A phenylalanine on a long, proline-rich loop is the landmark of this site on the DUF3304 domain-containing protein from Klebsiella oxytoca. The starting design, an 82-residue minibinder, lays its sheet against that loop and the helix that follows it, while its second helix meets a patch rich in glycine and asparagine. All structures and outcomes here are computed from predicted models of the interface, not measured.

Target sequence: VAANLLGYNHMAGTNINWFSVNGYRGHAGGFTCCISLPEKWRPNMQVAVEWEVNPNPFPKDLPHFDDPNYEHYMEKYKATFRQYKAVATIPEYEDSCGLQVHFLPCQQIKVTATCHGPTHPDHPIKEPFDLPEPAQCPPETP

Starting binder: GPVVEEASVKFEGREPETVELSEEEKEELSKLARELDFDKLKELLRRLIREKISGVRNGQEAKVLLRTSDGRNAVFFLEFLN

Folding the sequences together gives this model.
């Protein structure tokens, strides 16, 4: 069935430039119609998620479009972005209005298929919005 | 916190264009920026650009610069996918 693809950024001060699920691009901030989900959930449904993080959306030194050095500064600024990818398992769903990707500090993601908005009491992802990035992230473990 | 004074959008192959903002729209953008709600800020920017800039089509990408009252340019990369 067709489902909306939604991205929710839980991080303060950090922006998601773009993301994709199995190569299908989504908006962080809004929705995209549509990705294909099986009508019935099955165990071990996995998706590949890629995303790009801008850790500083308010840089001090980025000139405006008309500056002759704009492209040079933009290239330097883009070099501060970080790209990540992960495989995520879609939890059980009964009726899906959308596949949601939730972006959390320290390069974590959670994925859910649900008709609930993220503030609904039955929404399975409970982390609040506006989370600070910690000064040091825990090491990844397999 | 940041006060948005101006928005400009650059589509590939086009000259940069000013997005005309009412005082209410500047305040709404400023509020979202102060709250660090970049998801809603980008959603608002996409809506304003579709309303005010001609020729926006699905599949296009743009850079948006928001000039703030302290003279900085915040940047957002937008895809228009719907």

Each variant is built on and compared with the best design so far, called the template. Changes are always in the binder, and the residues they contact are always the target's.

The first variant is Lys42Arg + Glu79Asp. Lys42, on the second helix, hydrogen-bonds to target Asn15 and the backbone of Ile16 and Ala28, while Glu79, on the third strand, forms a salt bridge with Arg25. Predicted affinity falls sharply, and the binder cannot be placed reliably. Both charges are preserved, so side-chain length or shape probably matters at one position or both.

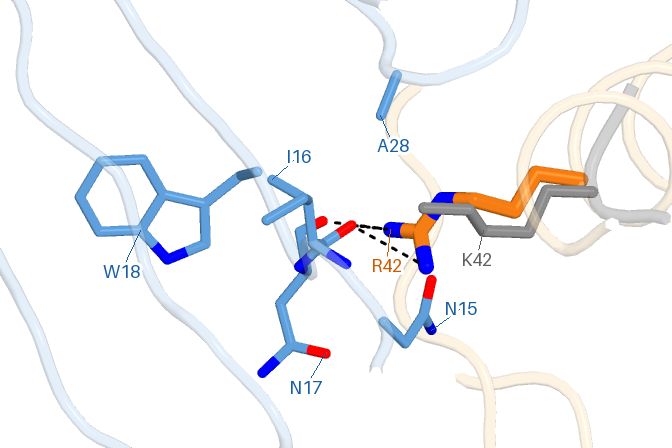
Lys42Arg beside target Asn15, Ile16 and Ala28, with the old side chain gray, the new one orange and the target's residues blue. Throughout, dashed lines are the polar contacts of just the one model drawn; only those that persist from model to model count as bonds in the text.

In Lys63Tyr + Arg67Ser + Asn82Phe, the second strand's Lys63 starts against target Phe65 and Met74, close to the like-charged Lys78. Arg67 has no steady partner, and the terminal Asn82 bonds to the backbone of Phe31 and Cys33. Computed binding goes down. The tyrosine meets Met74 and Lys78 but leaves Phe65, and Phe82 only grazes Cys33. The lost terminal hydrogen bonds may contribute.

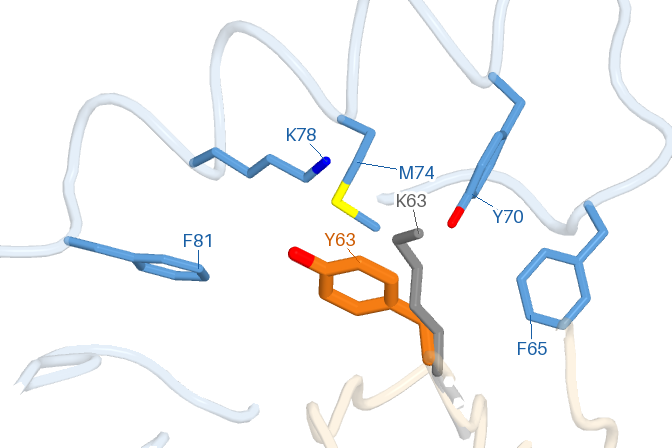
Lys63Tyr among target Phe65, Met74 and Lys78.

Lys10Pro replaces a first-strand residue that rests against target Phe65. Predicted affinity falls steeply, with no dependable binding mode. Proline lacks a backbone amide hydrogen and suits strands poorly, so it may distort the sheet as well as remove a contact.

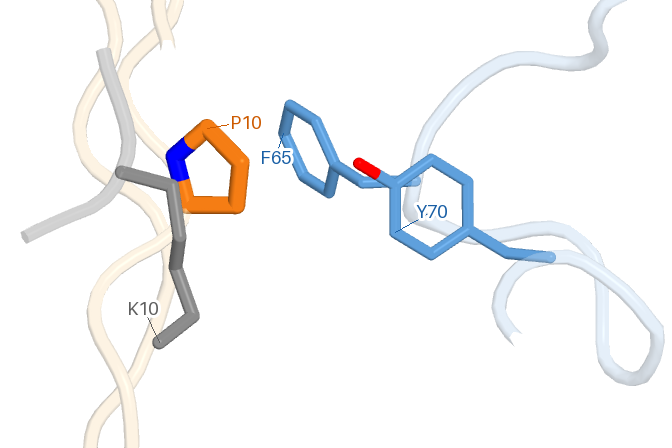
Lys10Pro near target Phe65 and Tyr70.

Val75Leu lengthens a third-strand residue that touches target Leu62 and Tyr77 and shares a backbone hydrogen bond with Pro57. Predicted affinity rises, and this variant becomes the template. Leucine keeps Tyr77 and reaches Met74, although the Leu62 and Pro57 contacts are absent from this model. Its extra reach probably fits the hydrophobic face of the target's helix better.

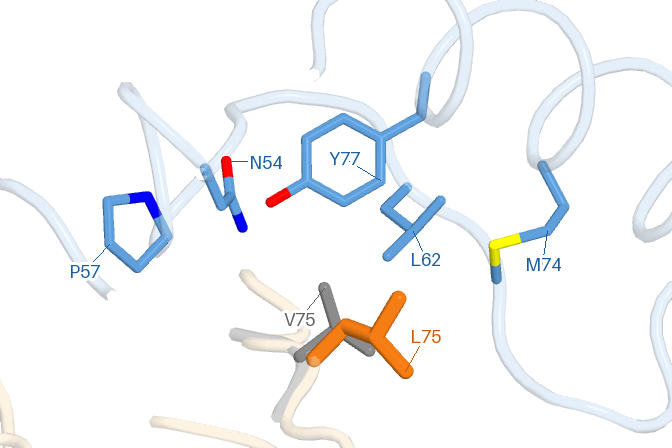
Val75Leu with target Pro57, Leu62, Met74 and Tyr77.

Ser8Asn + Lys63Phe alters two sheet residues bordering target Phe65, of which Ser8 also hydrogen-bonds to His64. Computed binding goes far down. Asn8 keeps the His64 bond and Phe63 meets Met74, Lys78 and Phe81, while binder Arg46 loses its bond to the Gly29 backbone. These contacts do not readily explain so large a loss.

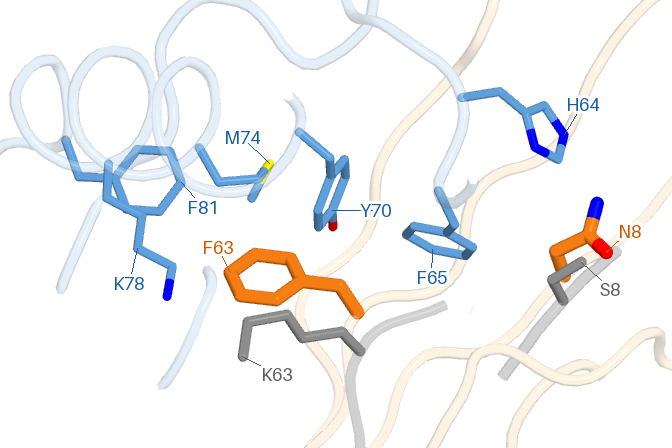
Ser8Asn + Lys63Phe around target His64, Phe65, Met74, Lys78 and Phe81.

Lys10Glu + Arg72His + Phe76Asn changes residues that touch target Phe65, Lys60 and Asn15, respectively. The result is a large fall in predicted affinity and an uncertain placement. Losing the third-strand aromatic ring or reversing the charge at position 10 could be responsible, but the effects cannot be separated.

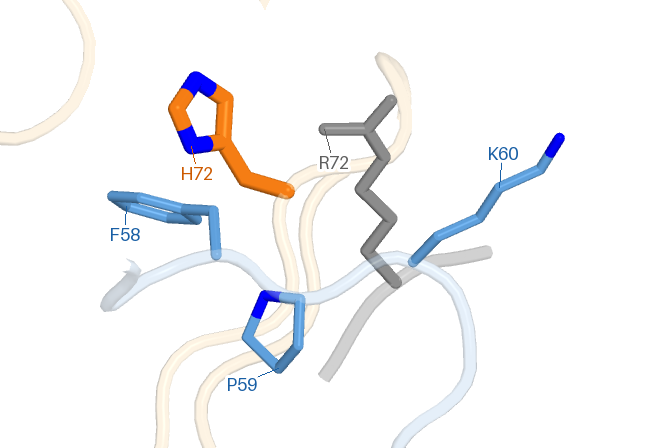
Arg72His, laid onto the template's pose, near target Phe58, Pro59 and Lys60.

Phe38Val shrinks a second-helix residue whose ring lies among target Gly13, Thr14, Asn15, Pro57 and Phe58. Computed binding goes down heavily, and no convincing complex emerges. The ring bridges two stretches of the target, which a short, branched valine probably cannot do.

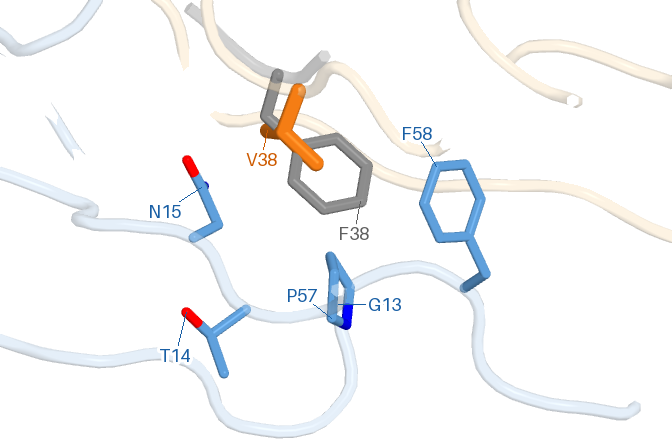
Phe38Val amid target Gly13, Thr14, Asn15, Pro57 and Phe58.

Val9Glu + Pro16Met + Leu65Gly centers on target Phe65: Val9 brushes it, Pro16 rests against it, and Leu65 contacts both it and His64. Predicted affinity falls a long way, leaving the binder's position unresolved. Glycine and a new charge within the strands may destabilize the sheet that supports these contacts.

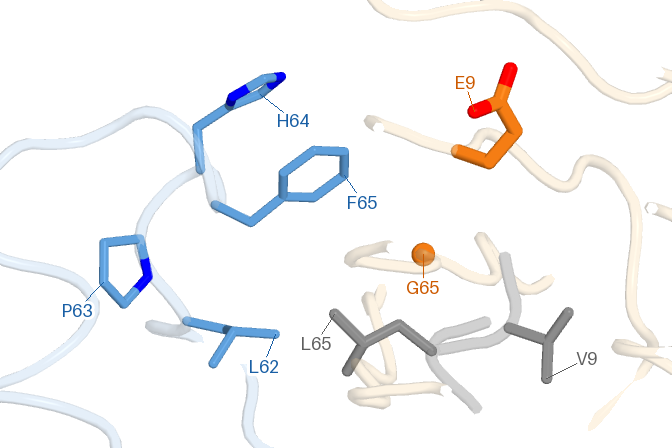
Val9Glu + Leu65Gly beside target Leu62, Pro63, His64 and Phe65.

Next is Asp39Arg + Thr68Asp + Leu81Ala. Asp39, on the second helix, bonds to the backbone of target Asn9, Thr68 skims Phe58, and Leu81 lies across Arg25, Gly26, His27 and Thr32. Computed binding goes down sharply, without a trustworthy model of the complex. Arginine may not fit where the small acid sat, and alanine would cover less surface than leucine.

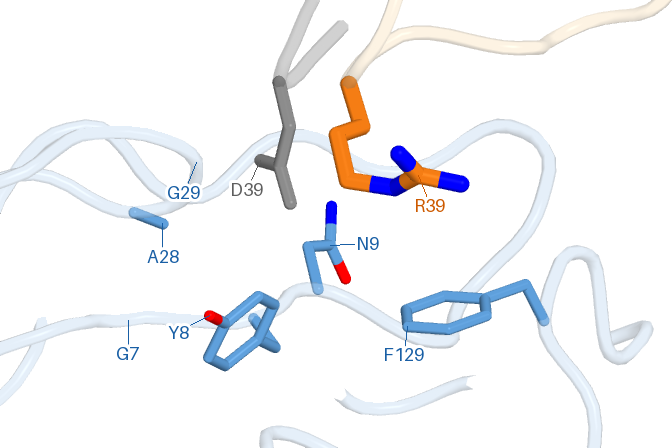
Asp39Arg near target Asn9, Ala28 and Gly29.

Leu36Gln + Lys42Gln + Leu65Ala spans a loop, a helix and a strand. Leu36 lightly touches target Gly13 and Phe58, Lys42 bonds to Asn15, Ile16 and Ala28, and Leu65 sits against His64 and Phe65. Computed binding goes up, and all three changes join the template. Gln36 settles against Phe58, Gln42 retains the Asn15 bond, and Ala65 still touches Phe65. Binder Arg46 and Arg67 gain bonds to the backbone of Ala28 and Leu62, respectively, while Ser8 and Asn73 lose their hydrogen bonds. The smaller alanine may let the target's loop reseat, though no single change can be credited.

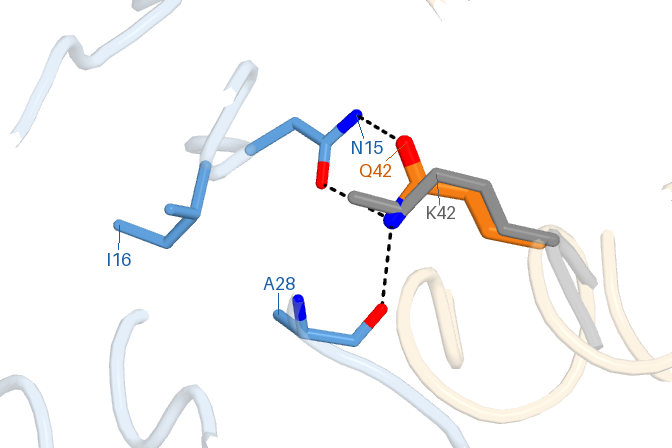
Lys42Gln with target Asn15, Ile16 and Ala28.

Glu5Asn + Ser8Asn lies on the first strand, where Glu5 has no lasting contact and Ser8 now touches only target Phe65. Predicted affinity is essentially unchanged, so the template stays. Asn5 remains free and Asn8 keeps Phe65, suggesting that both positions tolerate a modest polar swap.

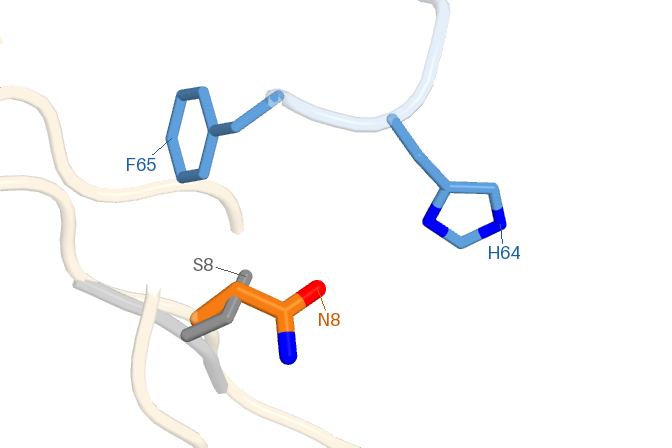
Ser8Asn beside target His64 and Phe65.

Pro16Val + Arg67Ser + Asn73Phe faces the target's long loop. Pro16 touches Phe65, Asn73 touches Leu62, and Arg67 now bonds to the backbone of Leu62 and Pro63. Predicted affinity falls greatly, and the binder finds no reliable seat. Serine is probably too short to replace arginine's bonds, although the other changes may also cost.

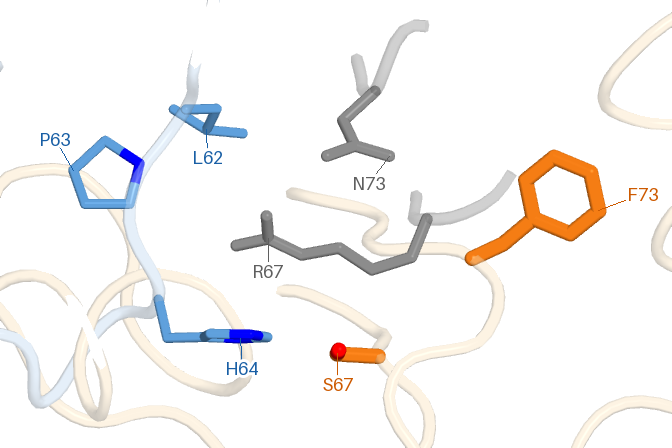
Arg67Ser + Asn73Phe, laid onto the template's pose, with target Leu62, Pro63 and His64.

In Glu43Ser + Leu75Ile, the second helix's Glu43 starts against target Gly29 and Gly30. Leu75 by now contacts Leu62, Phe65, Met74 and Tyr77 and has regained the Pro57 backbone bond. Computed binding goes down steeply. Isoleucine loses Tyr77 and that bond, Ser43 hardly reaches Gly29, and binder Arg46 loses its bonds to the target backbone. Branching closer to the main chain may suit position 75 poorly, but the helix contacts weaken too.

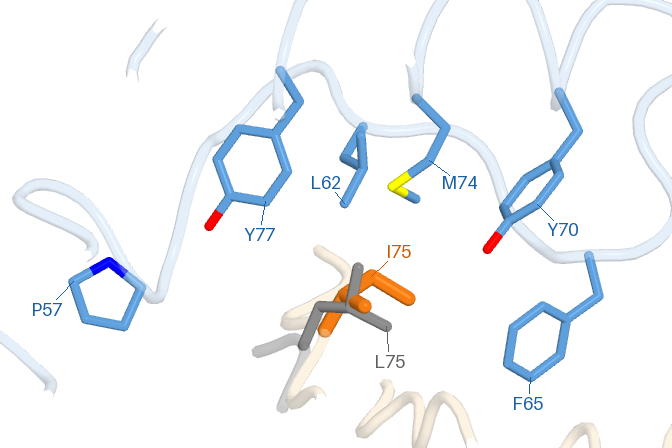
Leu75Ile among target Pro57, Leu62, Phe65, Met74 and Tyr77.

Asp39Trp + Arg46Thr + Asn82Asp replaces the acid bonded to target Asn9, the arginine bonded to His27, Ala28 and Gly29, and a terminal residue that now just brushes Thr32 and Cys33. Predicted affinity falls by a wide margin. Tryptophan spreads over a broad patch including Gly7, Ile16 and Phe19 but lacks the Asn9 bond, and Thr46 only grazes His27. The added surface apparently cannot make up for the lost hydrogen bonds.

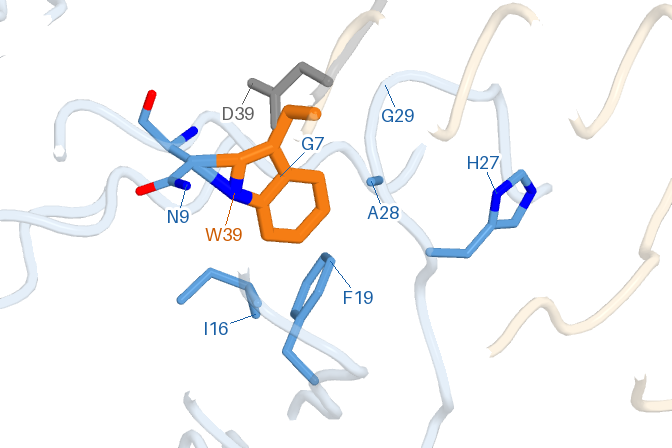
Asp39Trp with target Gly7, Asn9, Ile16, Phe19 and His27.

Lys10Arg + Pro16Val + Leu81Met changes two neighbors of target Phe65 and the leucine covering Arg25, Gly26, His27 and Thr32. Computed binding goes far down. Arg10 and Val16 both keep Phe65, whereas Met81 retains only Thr32. That suggests, without proving, that leucine's branched shape is important here.

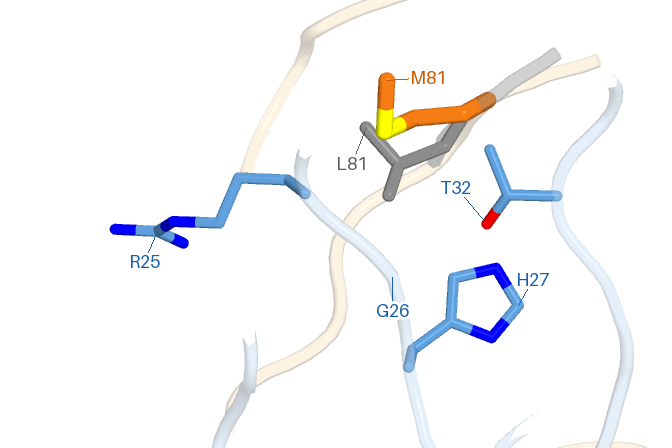
Leu81Met near target Arg25, Gly26, His27 and Thr32.

Ser8Asn + Lys63Phe returns on the current template, where Ser8 touches target Phe65 and Lys63 lies against Phe65, Tyr70 and Met74, near Lys78. Predicted affinity rises, and both changes are carried forward. Asn8 stays on Phe65, and Phe63 contacts Met74, Lys78, Phe81 and, this time, Phe65 as well. A neutral ring plausibly suits this hydrophobic patch and relieves repulsion from Lys78. The same pair fared badly before Leu36Gln + Lys42Gln + Leu65Ala, so its effect depends on the background; perhaps binder Ala65 leaves room that leucine denied.

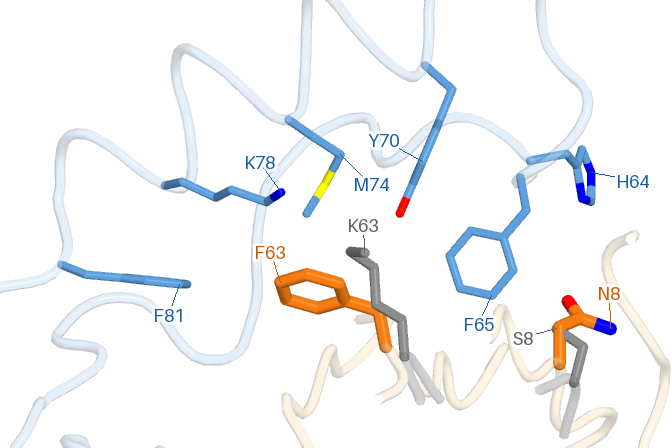
Ser8Asn + Lys63Phe with target His64, Phe65, Met74, Lys78 and Phe81.

Lys10Met + Arg46Ser + Arg67Trp replaces the lysine beside target Phe65 and the arginines that bond to the backbone at Ala28 and Gly29 and at Leu62 and Pro63. Computed binding goes down sharply. Met10 shifts to Tyr70, Ser46 has no steady partner, and Trp67 touches Leu62 and His64 without hydrogen bonding. Losing long donors that reach backbone carbonyls is a likely cause.

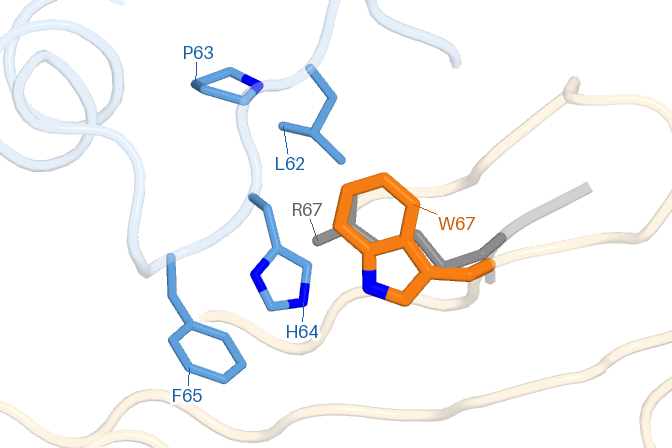
Arg67Trp beside target Leu62, Pro63, His64 and Phe65.

Glu43Met alters a helix residue resting on target Gly30. Predicted affinity holds about level, and the change is not kept. Methionine touches both Gly29 and Gly30, suggesting that a long side chain can serve here without a charge.

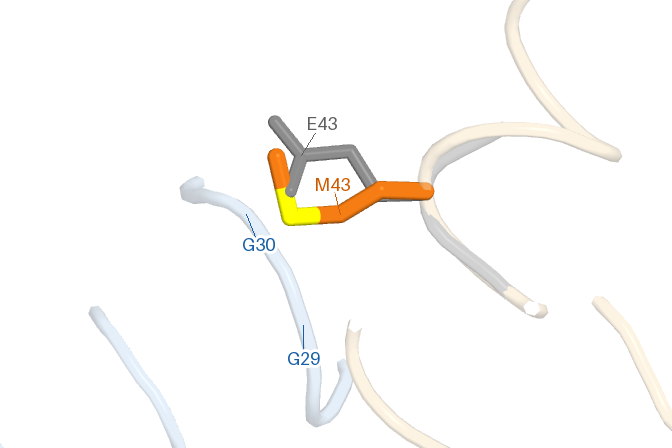
Glu43Met next to target Gly29 and Gly30.

The best design overall is Ser8Asn + Leu36Gln + Lys42Gln + Lys63Phe + Leu65Ala + Val75Leu. Its predicted affinity is far above that of the start, and its interface is modelled with confidence.

Final binder: GPVVEEANVKFEGREPETVELSEEEKEELSKLAREQDFDKLQELLRRLIREKISGVRNGQEAFVALRTSDGRNALFFLEFLN

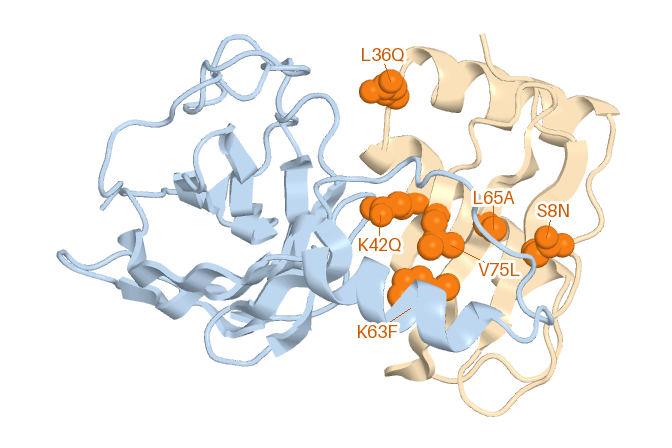
The whole final complex, with the target pale blue, the binder pale orange and the side chains that differ from the start as orange spheres.

The predictions favor a binder that brings well-fitted hydrophobic side chains to the target's long loop and helix. The clearest cases, each tested alone, are phenylalanine at binder position 38, against target Pro57 and Phe58, and leucine at 75, against Met74 and Tyr77. Phenylalanine at 63 is favored only in the background that includes alanine at 65. Combined changes also support leucine at 81, over target Arg25 to His27.

For the target's exposed backbone and polar groups, the models prefer hydrogen-bonding side chains of suitable reach: binder Asp39, Gln42, Arg46 and Arg67, with Glu79 opposite target Arg25, although none was tested alone. Positions 5, 8 and 43 show some latitude. The predictions argue against proline or glycine in the strands, shrinking the hydrophobic anchors, and trading hydrogen bonds for bulk.